Engineer: The target is the purine-binding chemotaxis protein CheW, from Cytophagales.

Target sequence: METASVSGAYLTFLLGDEKFAVHVDNVQEVVELNQITKVPNTPDYMLGIINLRGRVLPLLDTRLKLGLPAGERTSKNRILILEIAEADEKTIQIGAIVDVAREVVEINMQQIQKPADIDSYRHSTPVTGIVNNQGDITMIIDINKVFSTADISIVNEF

Starting minibinder: MSEEERRRILESYKRFFKMAQRAFHELARAYREIMGGNLDEEFHEILREYDIIVRDFNNAIRARDAESAMMTLITLFALVRKLGRKVKRNQ

A model of the two together, with the target as the first chain:
């Protein structure tokens, strides 16, 4: 069973004014923004590297990866520590900055508008479903369609 | 957020946490049965991490700190998955 659009616990977050949700199985941790070490000559979505209790992780701008405008850094920013797929059932960890980490909620399959409807309108984002709560739209994303090992190739050389 | 919304959210997190704790204990029991008392250092680290998570969650609830409770809950979910994978690999 894929975890991208199934019943279960989801972490909701904001990018700008847009609400998104990711299945908690892909989230290792939610942490506050800390010192970022910039890596020269990298794409704009590669913010640099961070030190998480001795572990060095790449930090990516989720807004830019989704084609959204970059935002200002604020005290509300959080870093989602995500596990993304690599070959052979392996995973790697990355940091993904978000504007606000909101809450954990239960989402049932019945609440999710199906991807086929989204695909028929040729959406360009890796949105796998939506939840419409009286006009309050939450976009469910598959983080493996947002981030890939190619995004971190330059920092992996260090 | 209102106090009523905060109370609802914290009660929801308590329910999520209790469910994840049950899953953790069931997996820990399964692991001990599989390994027959031959427990590795990684398993002991998972148990120590679990104790810290429980303490941090209880502190967050006591402080009515919904964000800290949420962040701790996410960490527990991840720890349960880690232990689950460990149990599966040793079956």

Analyst: Every structure and outcome here comes from a computed prediction, with no lab measurement behind it.

Engineer: Is the Y13L design predicted to be worse at binding than the starting binder, our first reference?

Analyst: Yes, far worse. Tyr13, in the binder's first helix, rests against the target's Val104 and hydrogen bonds to its backbone. Leucine is still hydrophobic, but it is shorter and has no hydroxyl, and the binder can no longer be placed reliably on the target. Tyrosine's reach, its ring or its hydrogen bond may be what is missing.

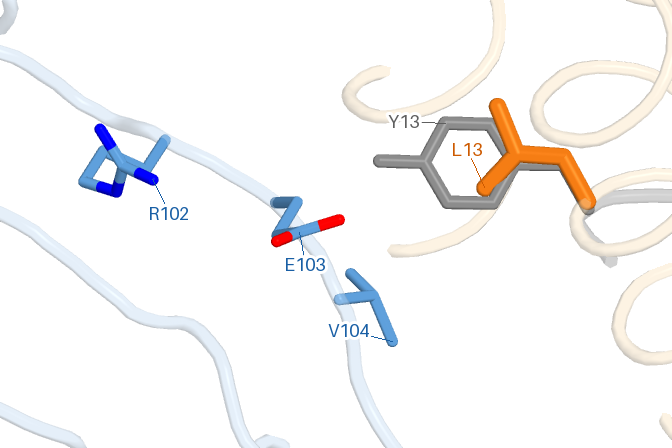
Y13L laid onto the reference pose, with the old side chain in gray, the new one in orange, and target Arg102, Glu103 and Val104 in blue. Here and below, any dashes link polar atoms that lie close in one sampled model; a bond that most other predictions lack is treated as absent in the text.

Engineer: Up, down, or flat: predicted binding after R15E?

Analyst: Down, and by a lot. Neither arginine nor glutamate at this first-helix position makes a lasting contact with the target, so the contacts don't explain the drop. Reversing the charge could disturb the binder's own helix or its attraction to acidic parts of the target, but that is conjecture.

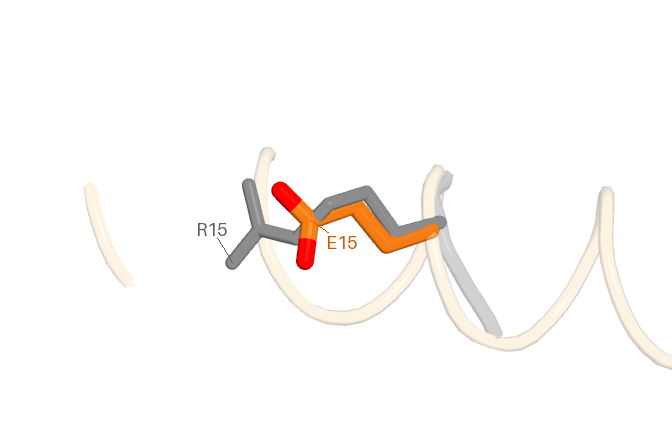
R15E on the binder, with no target residue near enough to draw.

Engineer: Is L73N expected to be an improvement over the reference for binding the target?

Analyst: No, it's a large step backward. Leu73, in the binder's third helix, lies against target Val104. Asparagine gives up that contact, and binder Phe16 also loses touch with target Ala9. A small polar amide is probably a poor partner for valine, whose nonpolar side chain is better covered by another hydrocarbon.

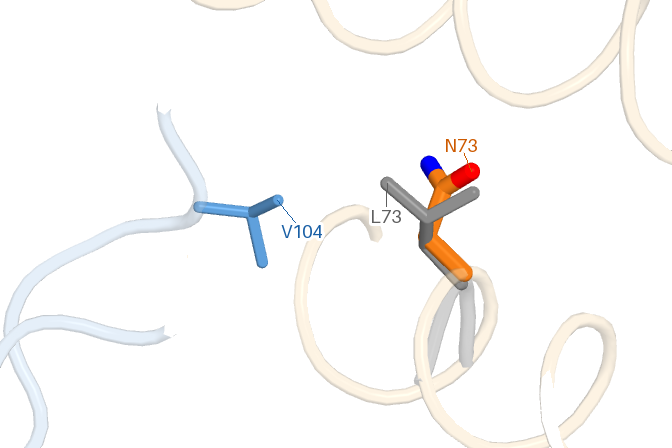
L73N shown with target Val104.

Engineer: Is the Y13M design predicted to bind the target more tightly than the reference?

Analyst: No; modelled binding is much weaker. Methionine is long and flexible, but its side chain cannot donate the hydrogen bond that Tyr13 makes to the backbone of target Val104, and no dependable bound arrangement emerges. Taken with the leucine result, this suggests that hydrophobicity alone is not enough here.

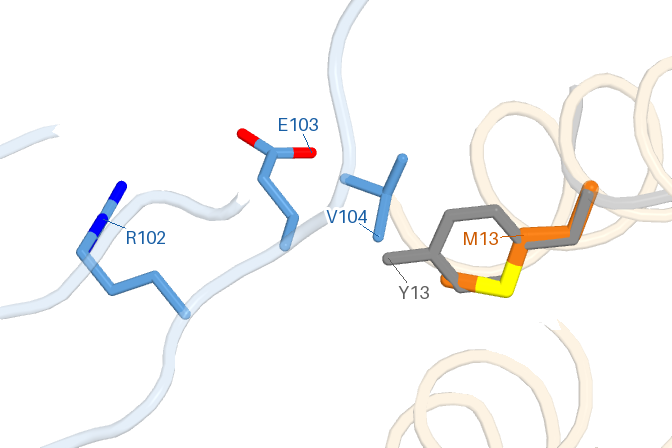
Y13M laid onto the reference pose, beside target Arg102, Glu103 and Val104.

Engineer: How's computed binding affected by M71N?

Analyst: Negatively, and strongly so. Met71, in the binder's third helix, lies across Val30 and Val31 on a target strand. With asparagine there, it becomes uncertain where the binder sits at all. The likely reason is that a short polar side chain cannot cover those valines as methionine does.

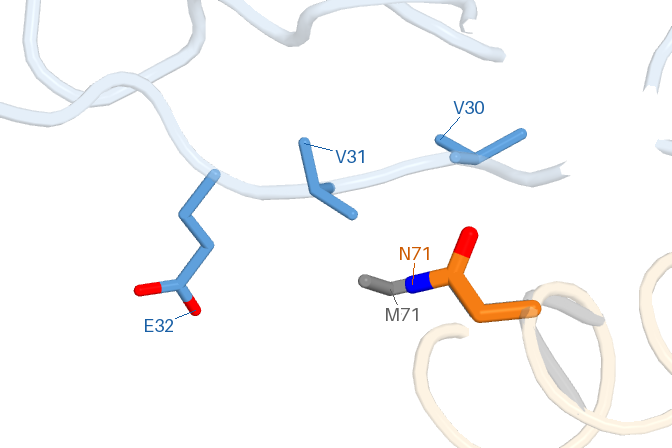
M71N laid onto the reference pose, with target Val30, Val31 and Glu32.

Engineer: Compared with the reference, does the E67D design have improved predicted binding?

Analyst: No, it's on a par. Glu67, in the binder's third helix, forms a salt bridge with target Arg78, and aspartate keeps it despite being a carbon shorter. Elsewhere, binder Ile9 and Tyr13 come to touch target Glu103, and binder Phe16 meets target Val105, without any clear benefit. The change is not carried forward.

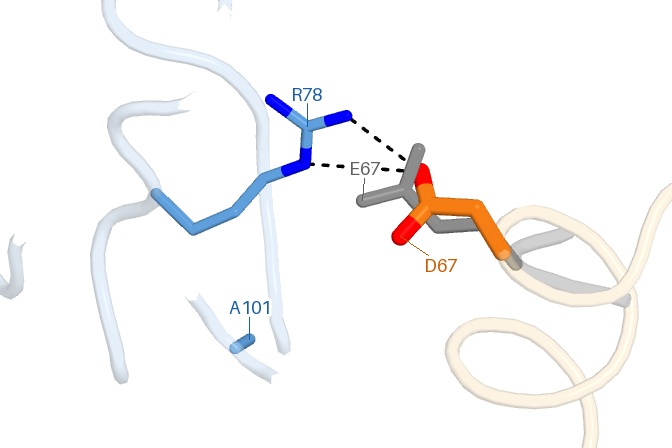
E67D with target Arg78 and Ala101.

Engineer: Is the E67Q design modelled as worse at binding than the reference?

Analyst: Yes, much worse. Glutamine is about the size of glutamate but neutral. The salt bridge to target Arg78 gives way to a hydrogen bond with the backbone of target Ala101, and binder Met70 picks up a contact with target Leu11. Since aspartate is tolerated and glutamine is not, negative charge appears to matter more than length.

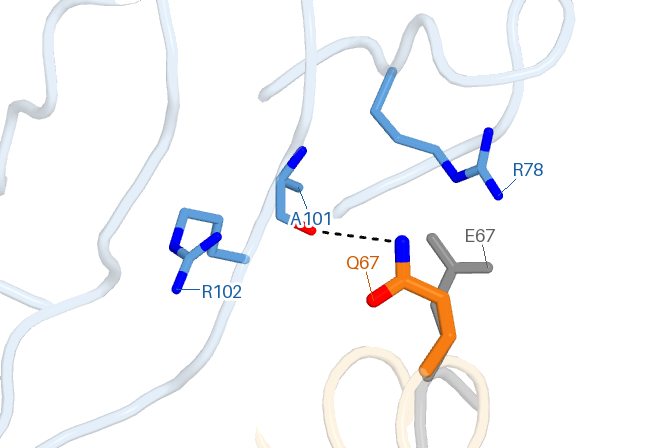
E67Q with target Arg78, Ala101 and Arg102.

Engineer: Does predicted binding go up, go down or stay flat after M71Q?

Analyst: Down, sharply. The binder sits differently on the target. Where Met71 covers target Val30 and Val31, Gln71 instead lies against target Pro115 and Ala116 and hydrogen bonds to the backbone of Ala116. Glutamine is close to methionine in length, so the trouble with both amides is probably their polarity more than their reach.

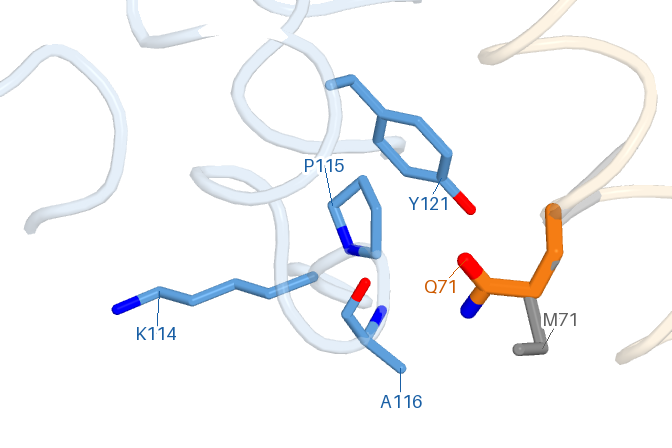
M71Q with the old binder laid onto the new pose, showing target Lys114, Pro115, Ala116 and Tyr121.

Engineer: Is F77Y a predicted improvement over the reference for binding the target?

Analyst: Yes, an improvement, and this design becomes the reference. Phe77, in the binder's third helix, sits against target Ala9 and Val24, and tyrosine keeps the same partners, while binder Phe16 loses its contact with Ala9. The added hydroxyl shows no hydrogen bond to the target, so the contacts leave the gain unexplained.

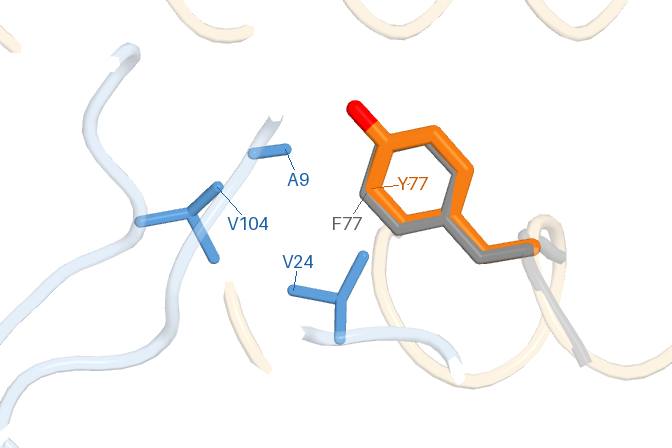
F77Y with target Ala9, Val24 and Val104.

Engineer: With S12R added, is the binder expected to hold the target more tightly than the new reference does?

Analyst: Yes, it's predicted to bind more tightly. Ser12, in the binder's first helix, has no consistent partner on the target. Arginine reaches across to form a salt bridge with target Glu103 and a hydrogen bond to the backbone of target Val104. Its length and positive charge seem well matched to this acidic stretch of strand. The reference now carries both F77Y and S12R.

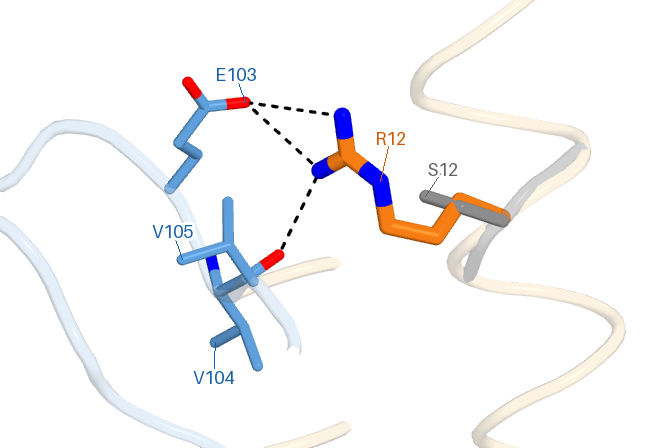
S12R with target Glu103, Val104 and Val105.

Engineer: How's modelled binding affected by M71R?

Analyst: Negatively, so Met71 stays. Arginine still leans on target Val30, and adds a hydrogen bond to its backbone and a salt bridge with target Glu32. However, it loses methionine's contact with Val31 and brings a positive charge close to target Arg78. That repulsion and the reduced nonpolar cover plausibly outweigh the new bonds, which fits the poor showing of the other polar replacements.

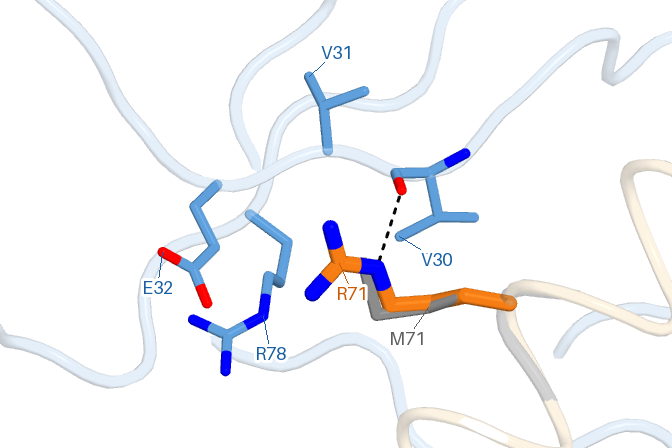
M71R with target Val30, Val31, Glu32 and Arg78.

Engineer: Set against the reference, has computed binding improved in the L76F design?

Analyst: No, it's about the same. Leu76 is in the binder's third helix but does not engage the target in any sustained way, and neither does phenylalanine. The position seems to accept a larger hydrophobic side chain without profiting from it. The reference keeps leucine.

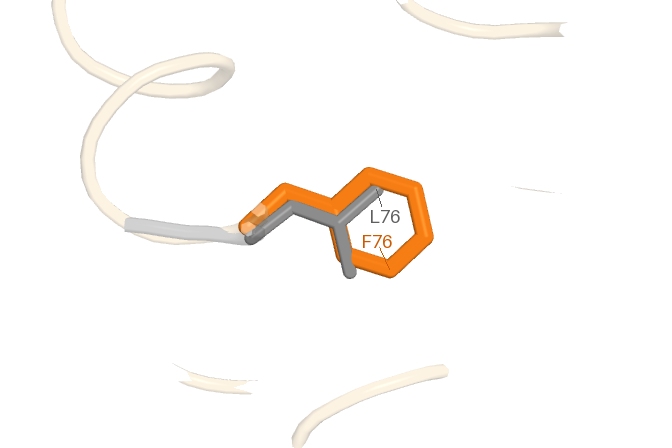
L76F on the binder, with no target residue close enough to appear.

Engineer: Is the R12Q design predicted to be worse at binding than the reference?

Analyst: Yes, worse. Glutamine preserves the hydrogen bond to the backbone of target Val104 but cannot form the salt bridge with target Glu103. A new contact between binder Phe16 and target Glu106 does not make up the difference. This points to charge as part of what Arg12 contributes.

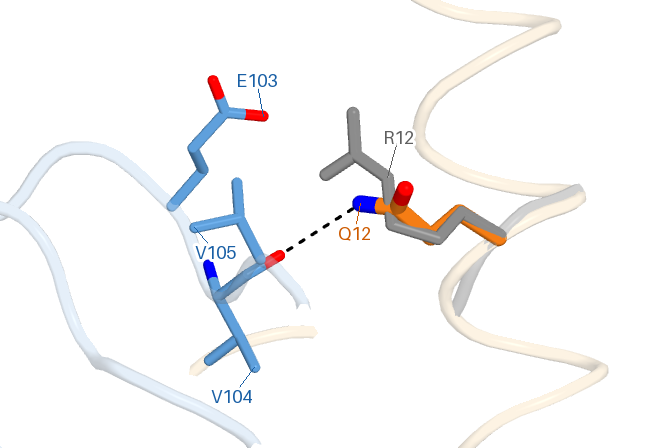
R12Q with target Glu103, Val104 and Val105.

Engineer: Up, down, or flat: expected binding after R81L?

Analyst: Down by a wide margin. Arg81, in the binder's third helix, hydrogen bonds to the backbone of target Val24, Asp25 and Val27, and it both rests on Asp25 and forms a salt bridge with it. Leucine merely touches Asp25. A site offering backbone oxygens and a carboxylate suits a positively charged hydrogen bond donor, so losing that network is the likely cause.

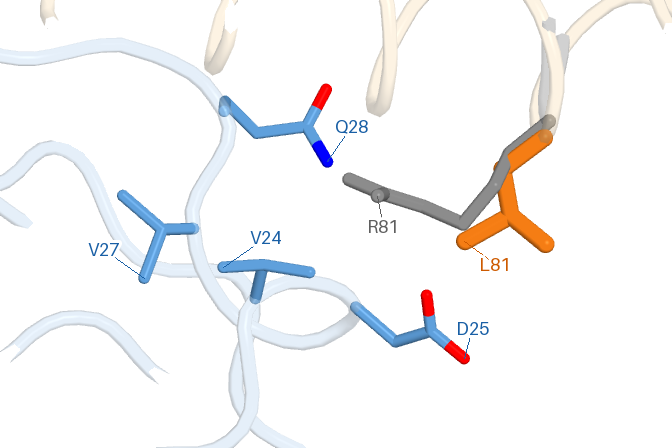
R81L with target Val24, Asp25, Val27 and Gln28.

Engineer: Is R12H an improvement over the reference in predicted binding?

Analyst: No, it's a step backward. Histidine keeps neither the salt bridge with target Glu103 nor the hydrogen bond to target Val104, presumably because it is shorter than arginine and mostly uncharged. Binder Arg15 gains a salt bridge with target Glu106, but the design still falls short, and Arg12 stays.

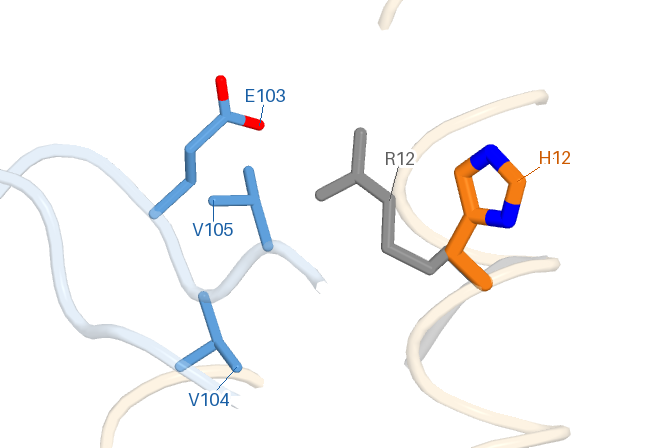
R12H with target Glu103, Val104 and Val105.

Engineer: Which design comes out best overall?

Analyst: The one carrying S12R and F77Y. Its predicted binding is far better than the starting binder's, and its interface is modelled with confidence.

Final sequence: MSEEERRRILERYKRFFKMAQRAFHELARAYREIMGGNLDEEFHEILREYDIIVRDFNNAIRARDAESAMMTLITLYALVRKLGRKVKRNQ

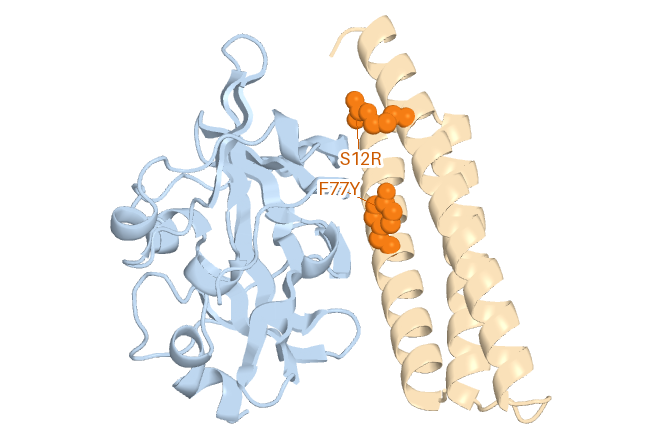
The whole final complex, with the target in pale blue, the binder in pale orange, and the side chains changed by S12R and F77Y as orange spheres.

Engineer: What does this target want from a binder?

Analyst: The predictions favor a hydrophobic center with well-matched charges around it. On the binder's third helix, that means methionine at 71 over target Val30 and Val31, leucine at 73 against target Val104, and tyrosine in preference to phenylalanine at 77, against target Ala9 and Val24. Binder Phe16, Met70, Ile74 and Ala78 also line the interface, though no change tests them.

For the polar contacts, the predictions favor an acidic side chain at binder position 67 for target Arg78, arginine at 81 for target Asp25 and the nearby backbone, and arginine at 12 for target Glu103. At 13 they favor tyrosine, which both covers target Val104 and hydrogen bonds to its backbone.

They argue against polar replacements at binder positions 71 and 73, plain hydrophobic ones at 13 and 81, removing the charge at 12 or 67, and reversing it at 15. A new hydrogen bond or salt bridge does not ensure better predicted binding, especially when it costs nonpolar contact or an existing charge pair.